Antibody substitutions against ribosomal protein uL29

The target is large ribosomal subunit protein uL29 from Chlamydiota: MARAKKKQEEKDQSIDELRAAAAALDREIFQLRNELSMQKKLEKPHLLKVKRKEKARVLTTITLKQKGVA

Starting antibody Fv, with heavy chain (HC) and light chain (LC) each numbered sequentially: VH: EVQLVESGGGLVQPGGSLRLSCAASGFTITYAYLHWVRQAPGKGLEWVASILPVIGSTYYADSVKGRFTISADTSKNTAYLQMNSLRAEDTAVYYCARLVPHGGGASPLLLYYWGQGTLVTVSS VL: DIQMTQSPSSLSASVGDRVTITCRASQSIGNFLAWYQQKPGKAPKLLIYSASSLESGVPSRFSGSRSGTDFTLTISSLQPEDFATYYCQQDYITPATFGQGTKVEIK

A model of the two together, with the target as the first chain:
Amino acid sequence: MARAKKKQEEKDQSIDELRAAAAALDREIFQLRNELSMQKKLEKPHLLKVKRKEKARVLTTITLKQKGVA
Amino acid sequence: EVQLVESGGGLVQPGGSLRLSCAASGFTITYAYLHWVRQAPGKGLEWVASILPVIGSTYYADSVKGRFTISADTSKNTAYLQMNSLRAEDTAVYYCARLVPHGGGASPLLLYYWGQGTLVTVSS
Amino acid sequence: DIQMTQSPSSLSASVGDRVTITCRASQSIGNFLAWYQQKPGKAPKLLIYSASSLESGVPSRFSGSRSGTDFTLTISSLQPEDFATYYCQQDYITPATFGQGTKVEIK
Repeated sequence: MARAKKKQEEKDQSIDELRAAAAALDREIFQLRNELSMQKKLEKPHLLKVKRKEKARVLTTITLKQKGVA
Repeated sequence: EVQLVESGGGLVQPGGSLRLSCAASGFTITYAYLHWVRQAPGKGLEWVASILPVIGSTYYADSVKGRFTISADTSKNTAYLQMNSLRAEDTAVYYCARLVPHGGGASPLLLYYWGQGTLVTVSS
Repeated sequence: DIQMTQSPSSLSASVGDRVTITCRASQSIGNFLAWYQQKPGKAPKLLIYSASSLESGVPSRFSGSRSGTDFTLTISSLQPEDFATYYCQQDYITPATFGQGTKVEIK
């Protein structure tokens, strides 16, 4: 009982941190898209793809952690 | 309880190298967003580097890029900052900090948990 | 990078005074601004998040507000334990950047 409840609390905290990381990546992606729209180019052209890939990895990790308890 | 303990600070000559450690307890660093933040004596706070170990993402301030490397050993629950080509302006207390969301989803990323800091002095 | 310009760099005040510290962002950051308190020899402590939300356990004499890209930390009635250095920080995008700090000293 106590061990299972503590493990659930740790999982919930990790998922919250990963969600916040994904939200931060969304803001960075938004900023890069604004730069591209306004300037018709990016100073670091590959960053948009890299940030999108990182976000996808974070979201996959959230899903895997949720399923690991079910 | 969550704790972060920095170690590895000391006196080093310009051009030298030093490795800082951040030993974590009370949580697993694999899924945590960890940061190094430094503070030069009598000066303000400056973000240095970040890592999200589970996906291997690392980020660096321009002032340290190419000279510092952040890493993590999840088996030891410890993050590291390898500092090479040290300069006098790198003299600072180095803090390890963990981001904690407030309010869910698109919550701000807040530096709620901080270590005690470790002093790095770069001097001839 | 988003630059945070904090003012004043220091101020002297007496217990009971109303203290106001300001921070300006170099671009729009919405409400993604935090305020930290730091005492000598200690790590910073979170006071305010999301521009105006008070962190748990922080006294209600602390408050934060936003007008566009200008942010304000107010201490309504300064207490002896409030003599410290205060920092703003944007948490909108990486790299997270800090203001230069404001040292609040006893008069």

All structures and binding effects here are computed, not measured, and may be mistaken.

1. What do HC Leu52→Met, Tyr59→Phe and Arg98→Trp do alongside LC Tyr92→Glu? Prediction: a large loss. Originally, HC Leu52 rests on target Leu18, HC Tyr59 hydrogen-bonds to target Glu54, HC Arg98 forms a salt bridge with target Glu17, and LC Tyr92 lies against target Arg27. The mutant cannot be placed reliably, but removing a hydroxyl and a paired charge plausibly hurts.

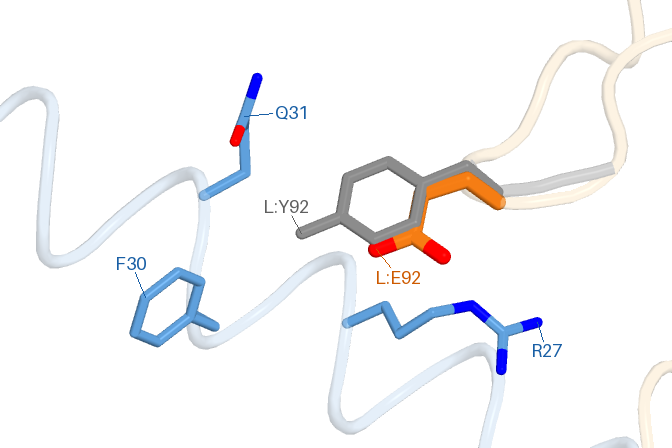
LC Tyr92→Glu is overlaid on the earlier pose, with the old side chain gray, the new one orange, and target Arg27, Phe30 and Gln31 blue. The close-ups each come from a single predicted structure, whose polar contacts are dashed; the text counts only contacts that most of the models share.

2. How do HC Val54→Asn, Tyr59→Asn, Gly105→Val and Ser107→Asp fare? Prediction: they come out behind. HC Asn54 replaces packing on target Thr61 with a hydrogen bond, and HC Asn59 bonds to target Lys51 instead of Glu54. HC Val105 reaches target Arg19, while HC Asp107 finds no steady partner. The new polar contacts may not repay the cost of shedding water.

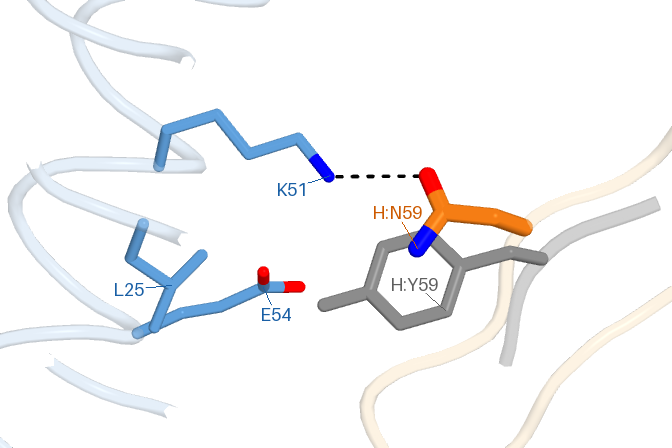
HC Tyr59→Asn is shown with target Leu25, Lys51 and Glu54.

3. What follows from HC Tyr31→Ala, Gly105→Met, Ala106→Ser and Ser107→Leu? Prediction: the mutant underperforms in silico. HC Tyr31, in CDR-H1, lies against target Ser14, Leu18, Thr61 and Lys65, whereas alanine only grazes this patch. The CDR-H3 substitutions add little contact, so the missing ring is the likeliest cause.

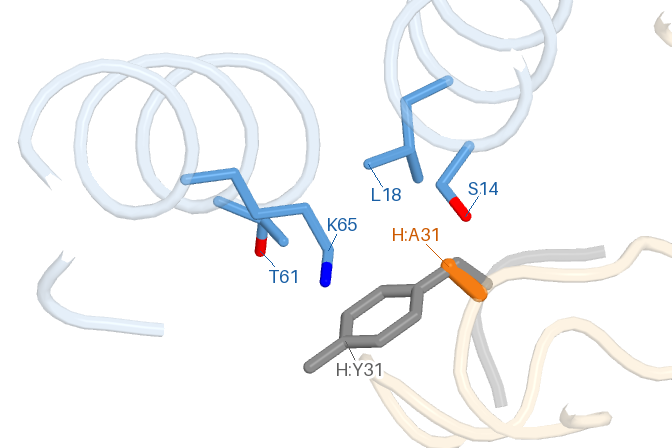
HC Tyr31→Ala appears with target Ser14, Leu18, Thr61 and Lys65.

4. What about HC Tyr31→Ser, Val54→Leu and Tyr59→Gly with LC Ile93→His? Prediction: far behind the running best. Serine probably cannot cover the surface that HC Tyr31 does, and histidine may disturb the fit of LC Ile93 against target Arg27 and Glu28. With no dependable pose, both explanations are tentative.

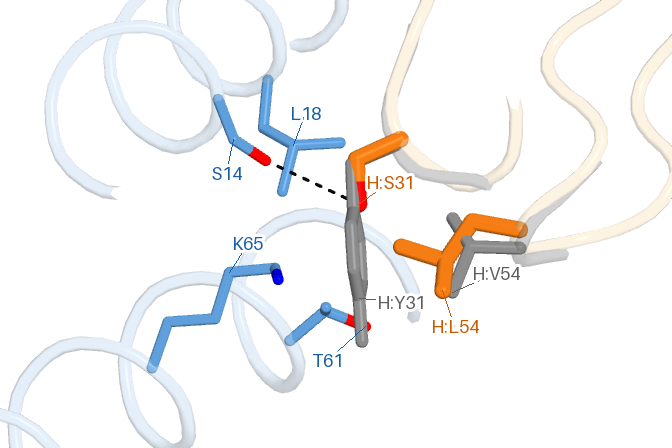
HC Tyr31→Ser and Val54→Leu appear with target Ser14, Leu18, Thr61 and Lys65.

5. How do HC Tyr31→Ile and Ala106→Asp combine with LC Tyr92→Asn and Ile93→Asp? Prediction: a large loss. The mutant's binding geometry is uncertain. Short polar residues replace the CDR-L3 side chains that cover target Arg27, and LC Asp93 could also repel target Glu28.

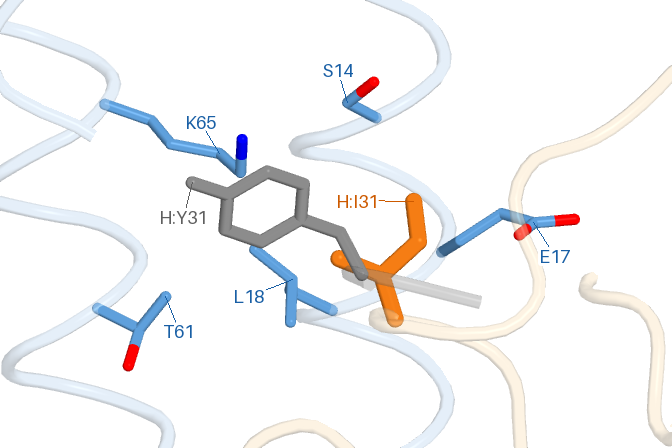
HC Tyr31→Ile is drawn with target Ser14, Leu18, Thr61 and Lys65.

6. What happens with HC Tyr59→Gln and Leu109→Phe plus LC Thr94→Arg? Prediction: a gain, making this the running best. LC Thr94 hydrogen-bonds to target Glu28; arginine instead offers that acid a salt bridge, packing and a backbone hydrogen bond, despite approaching the positive target Lys51. HC Phe109 settles on target Ala24, where leucine has no steady contact. Together these probably outweigh the hydrogen bond to target Glu54 that leaves with HC Tyr59.

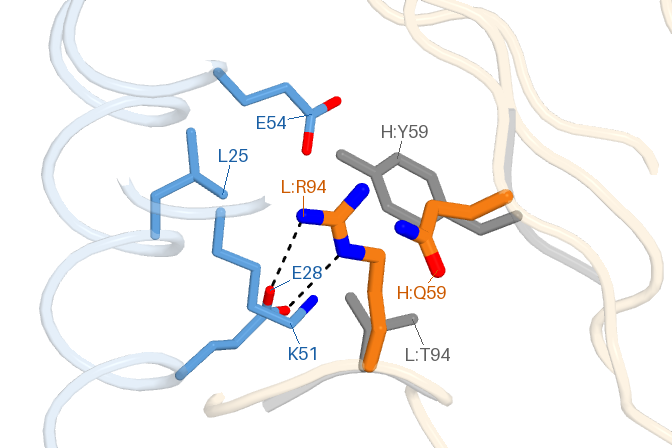
LC Thr94→Arg and HC Tyr59→Gln appear with target Glu28, Lys51 and Glu54.

7. Where do HC Tyr31→Asp, Ala32→Asn, Ile55→Gln and Arg98→His lead? Prediction: the mutant underperforms by a wide margin. No trustworthy pose emerges. Mostly neutral histidine is unlikely to preserve the salt bridge to target Glu17, and aspartate would bring negative charge near that acid while removing the aromatic ring.

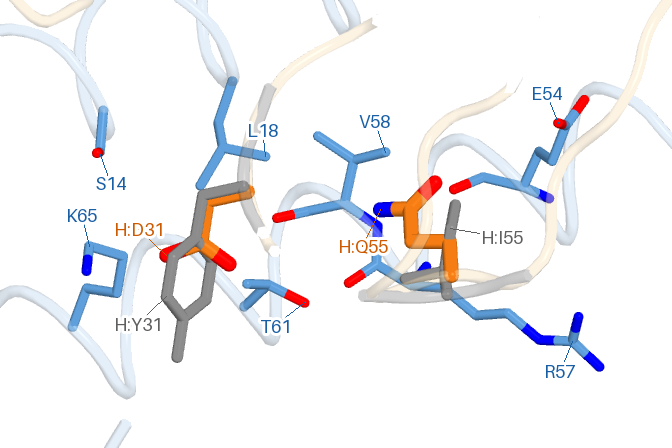
HC Tyr31→Asp and Ile55→Gln are overlaid on the earlier pose near target Ser14, Glu54, Arg57 and Lys65.

8. What is the effect of HC Ala106→Tyr and Phe109→Arg with LC Gln27→Ile? Prediction: about level, so the running best stays. Packing shifts from target Ala20 to Ala23 at HC position 106, and from target Ala24 to Ala20 at HC position 109, whose new charge approaches target Arg27. LC Ile27 gives up a hydrogen bond to target Gln31. New packing elsewhere, including LC Tyr92 on that glutamine, may compensate.

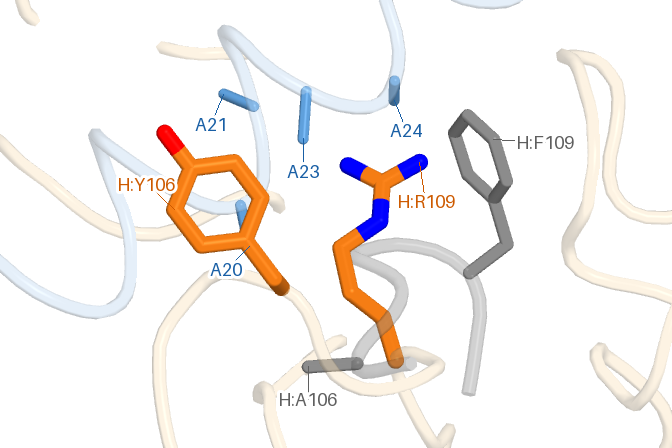
HC Phe109→Arg and Ala106→Tyr appear with target Ala20, Ala23 and Ala24, the old binder overlaid on the new pose.

9. How do HC Gly26→Ser, Ile55→Leu, Ser57→Gln and Pro108→Lys compare? Prediction: they come out behind. HC Lys108 forms a salt bridge with target Asp16 but abandons proline's seat on target Ala20, Ala21 and Ala24, and HC Phe109 loses its packing too. HC Gln57 lacks serine's hydrogen bond to target Glu54. The new charge pair apparently cannot cover these losses.

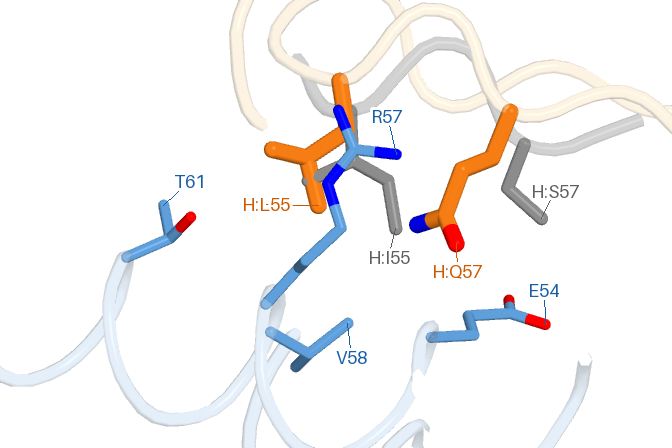
HC Ile55→Leu and Ser57→Gln are shown with target Glu54, Arg57 and Val58.

10. What comes of HC Tyr31→Leu and Arg98→Leu with LC Ile93→Leu? Prediction: a large loss. Leucine cannot pair with target Glu17, and may fit poorly where HC Tyr31 and LC Ile93 sit. The complex is too uncertain to show which substitution matters most.

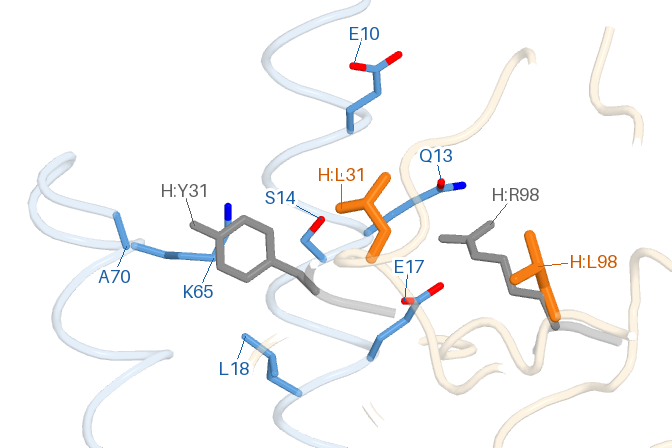
HC Tyr31→Leu and Arg98→Leu are overlaid on the earlier pose near target Ser14, Glu17 and Lys65.

11. What does HC Ala32→Gly do alone? Prediction: it outperforms in silico and becomes the running best. Either residue only brushes target Glu17, and some packing elsewhere disappears, including HC Leu52 on target Leu18. The contacts do not explain the gain; glycine may let CDR-H1 adopt a more comfortable shape.

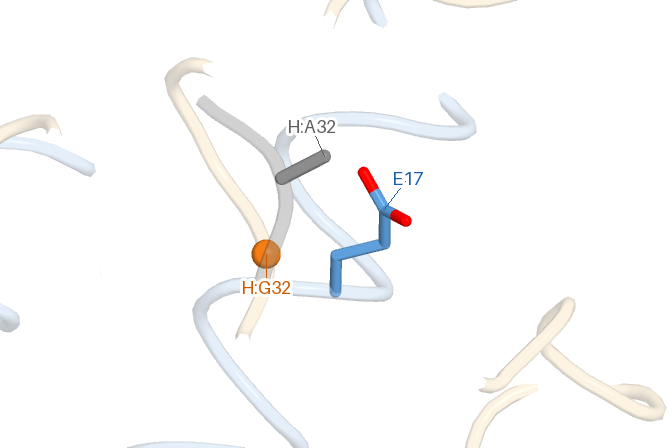
HC Ala32→Gly is drawn beside target Glu17.

12. What results from HC Gly32→Tyr, Ile55→Val and Pro108→Leu? Prediction: a loss. HC Tyr32 gains contact with target Gln13, Ser14 and Glu17, but the salt bridge from HC Arg98 to target Glu17 disappears, perhaps crowded out by the ring. HC Leu108 also gives up proline's packing on target Ala20 and Ala24, while HC Val55 stays against target Arg57.

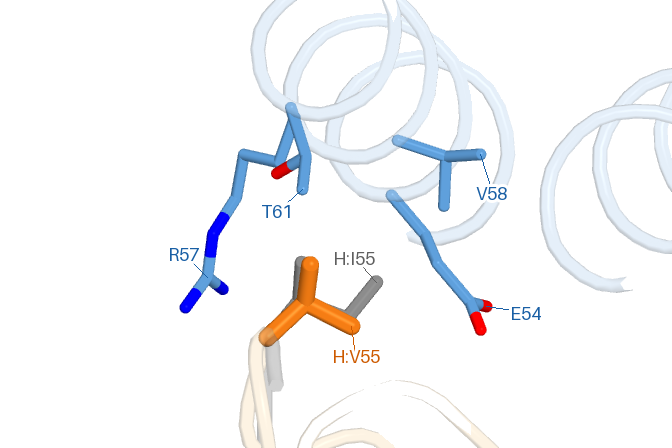
HC Ile55→Val appears with target Glu54, Arg57 and Val58.

13. How do HC Ile55→Ala and Pro101→Arg fare with LC Tyr92→Lys and Arg94→Tyr? Prediction: far behind. LC Tyr94 still touches target Glu28 but cannot form the salt bridge, and LC positions 92 and 93 stop packing against target Arg27. HC Arg101 pairs with target Asp16 while leaving Glu17, and HC Ala55 keeps the backbone hydrogen bond to target Arg57. The depleted CDR-L3 contacts seem the main cost.

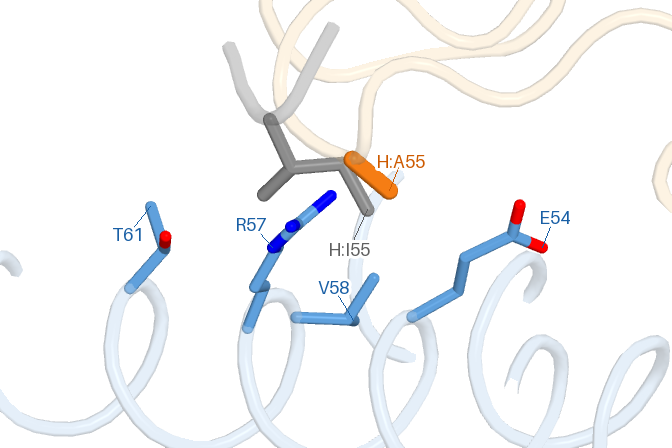
HC Ile55→Ala is shown with target Glu54, Arg57 and Val58.

14. What about HC Tyr31→His, Ile55→Thr and Gly104→Glu with LC Phe32→Asn? Prediction: the mutant underperforms. HC His31 adds a hydrogen bond to target Ser14 but no longer reaches Thr61. HC Thr55 loses target Glu54, HC Glu104 finds no partner, and LC Asn32 scarcely meets target Arg27, which phenylalanine covers. Reduced packing is the probable explanation.

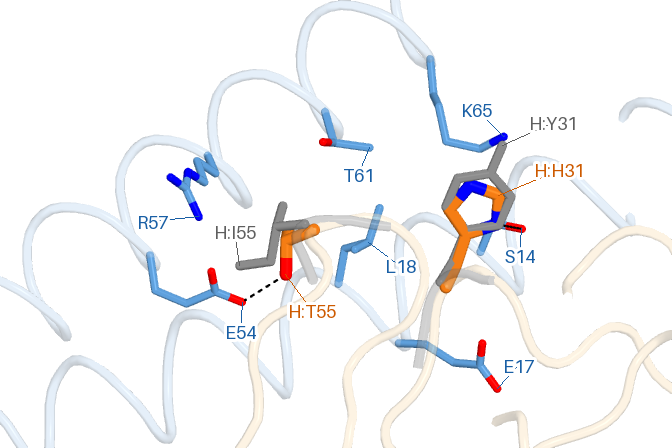
HC Tyr31→His and Ile55→Thr appear with target Ser14, Glu54, Arg57 and Thr61.

15. What follows from HC Leu99→Ala, Val100→Arg and His102→Arg with LC Asp91→Thr? Prediction: the mutant comes out ahead and becomes the running best. HC His102 has no steady partner, whereas arginine lies along target Gln13 and Asp16 and forms a salt bridge with the latter. Unlike mutants 9 and 13, this one reaches the acid while sacrificing little, which may explain the gain. The other substitutions hardly contact the target but could shape the loops.

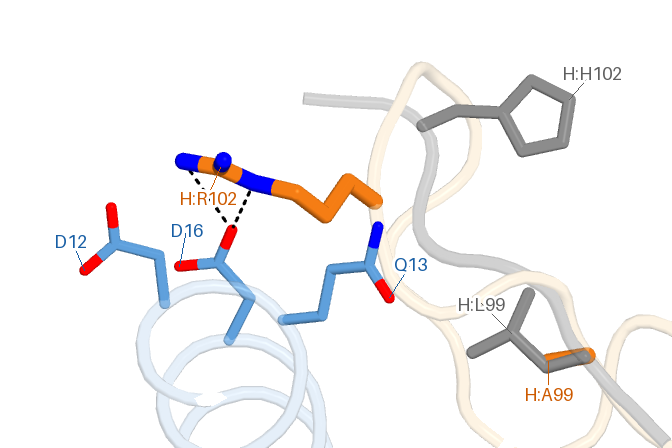
HC His102→Arg and Leu99→Ala appear with target Asp12, Gln13 and Asp16, the old binder overlaid on the new pose.

16. What happens with HC Ile55→Gly, Pro101→Leu and Ser107→Asn? Prediction: essentially unchanged, so the running best stays. HC Gly55 loses isoleucine's hold on target Glu54 and Arg57, and HC Leu101 keeps target Gln13 but loses Glu17. Target Glu54 gains a hydrogen bond from HC Tyr33 and a salt bridge from LC Arg94, possibly restoring the balance.

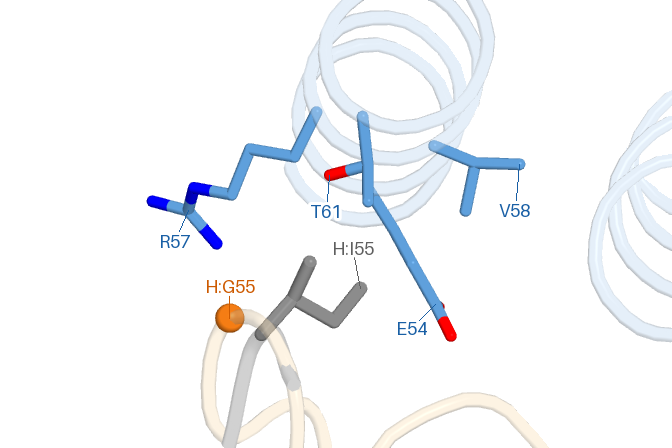
HC Ile55→Gly is drawn with target Glu54, Arg57 and Val58.

The overall best is mutant 15, far ahead of the start in the prediction and with a confidently modelled interface. It carries HC Ala32→Gly, Tyr59→Gln, Leu99→Ala, Val100→Arg, His102→Arg and Leu109→Phe, plus LC Asp91→Thr and Thr94→Arg.

Its sequence is: VH: EVQLVESGGGLVQPGGSLRLSCAASGFTITYGYLHWVRQAPGKGLEWVASILPVIGSTQYADSVKGRFTISADTSKNTAYLQMNSLRAEDTAVYYCARARPRGGGASPFLLYYWGQGTLVTVSS VL: DIQMTQSPSSLSASVGDRVTITCRASQSIGNFLAWYQQKPGKAPKLLIYSASSLESGVPSRFSGSRSGTDFTLTISSLQPEDFATYYCQQTYIRPATFGQGTKVEIK

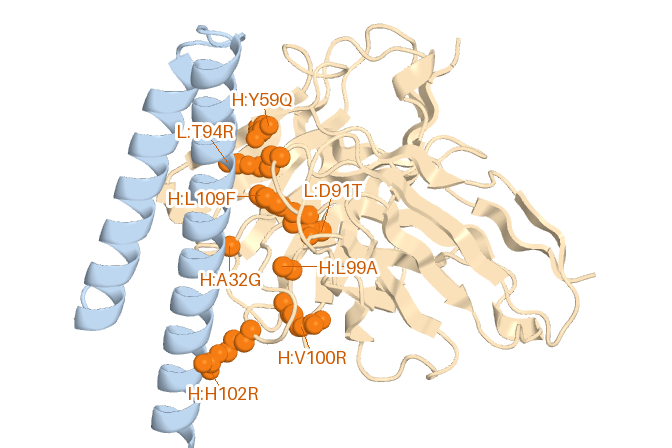
The final complex shows the target in pale blue and the binder in pale orange, with substituted side chains as orange spheres.

Against this target, the predictions favor arginines facing the acids along its helix: HC Arg98 at target Glu17, HC Arg102 at target Asp16 and LC Arg94 at target Glu28. They also favor broad or nonpolar side chains for packing: HC Tyr31 across target Ser14, Leu18, Thr61 and Lys65; HC Pro108 and Phe109 over the target's alanine patch; and LC Phe32, Tyr92 and Ile93 around target Arg27. HC Ser57 supplies a small hydrogen-bond donor for target Glu54. Glycine at HC position 32 is the only preference isolated by a single substitution, and HC positions 55 and 109 can vary when other contacts appear to compensate.

The predictions disfavor mutants that replace HC Tyr31, HC Arg98, LC Tyr92 or LC Ile93, and those that buy a salt bridge to target Asp16 at the cost of the alanine patch or the contacts around target Arg27 and Glu28.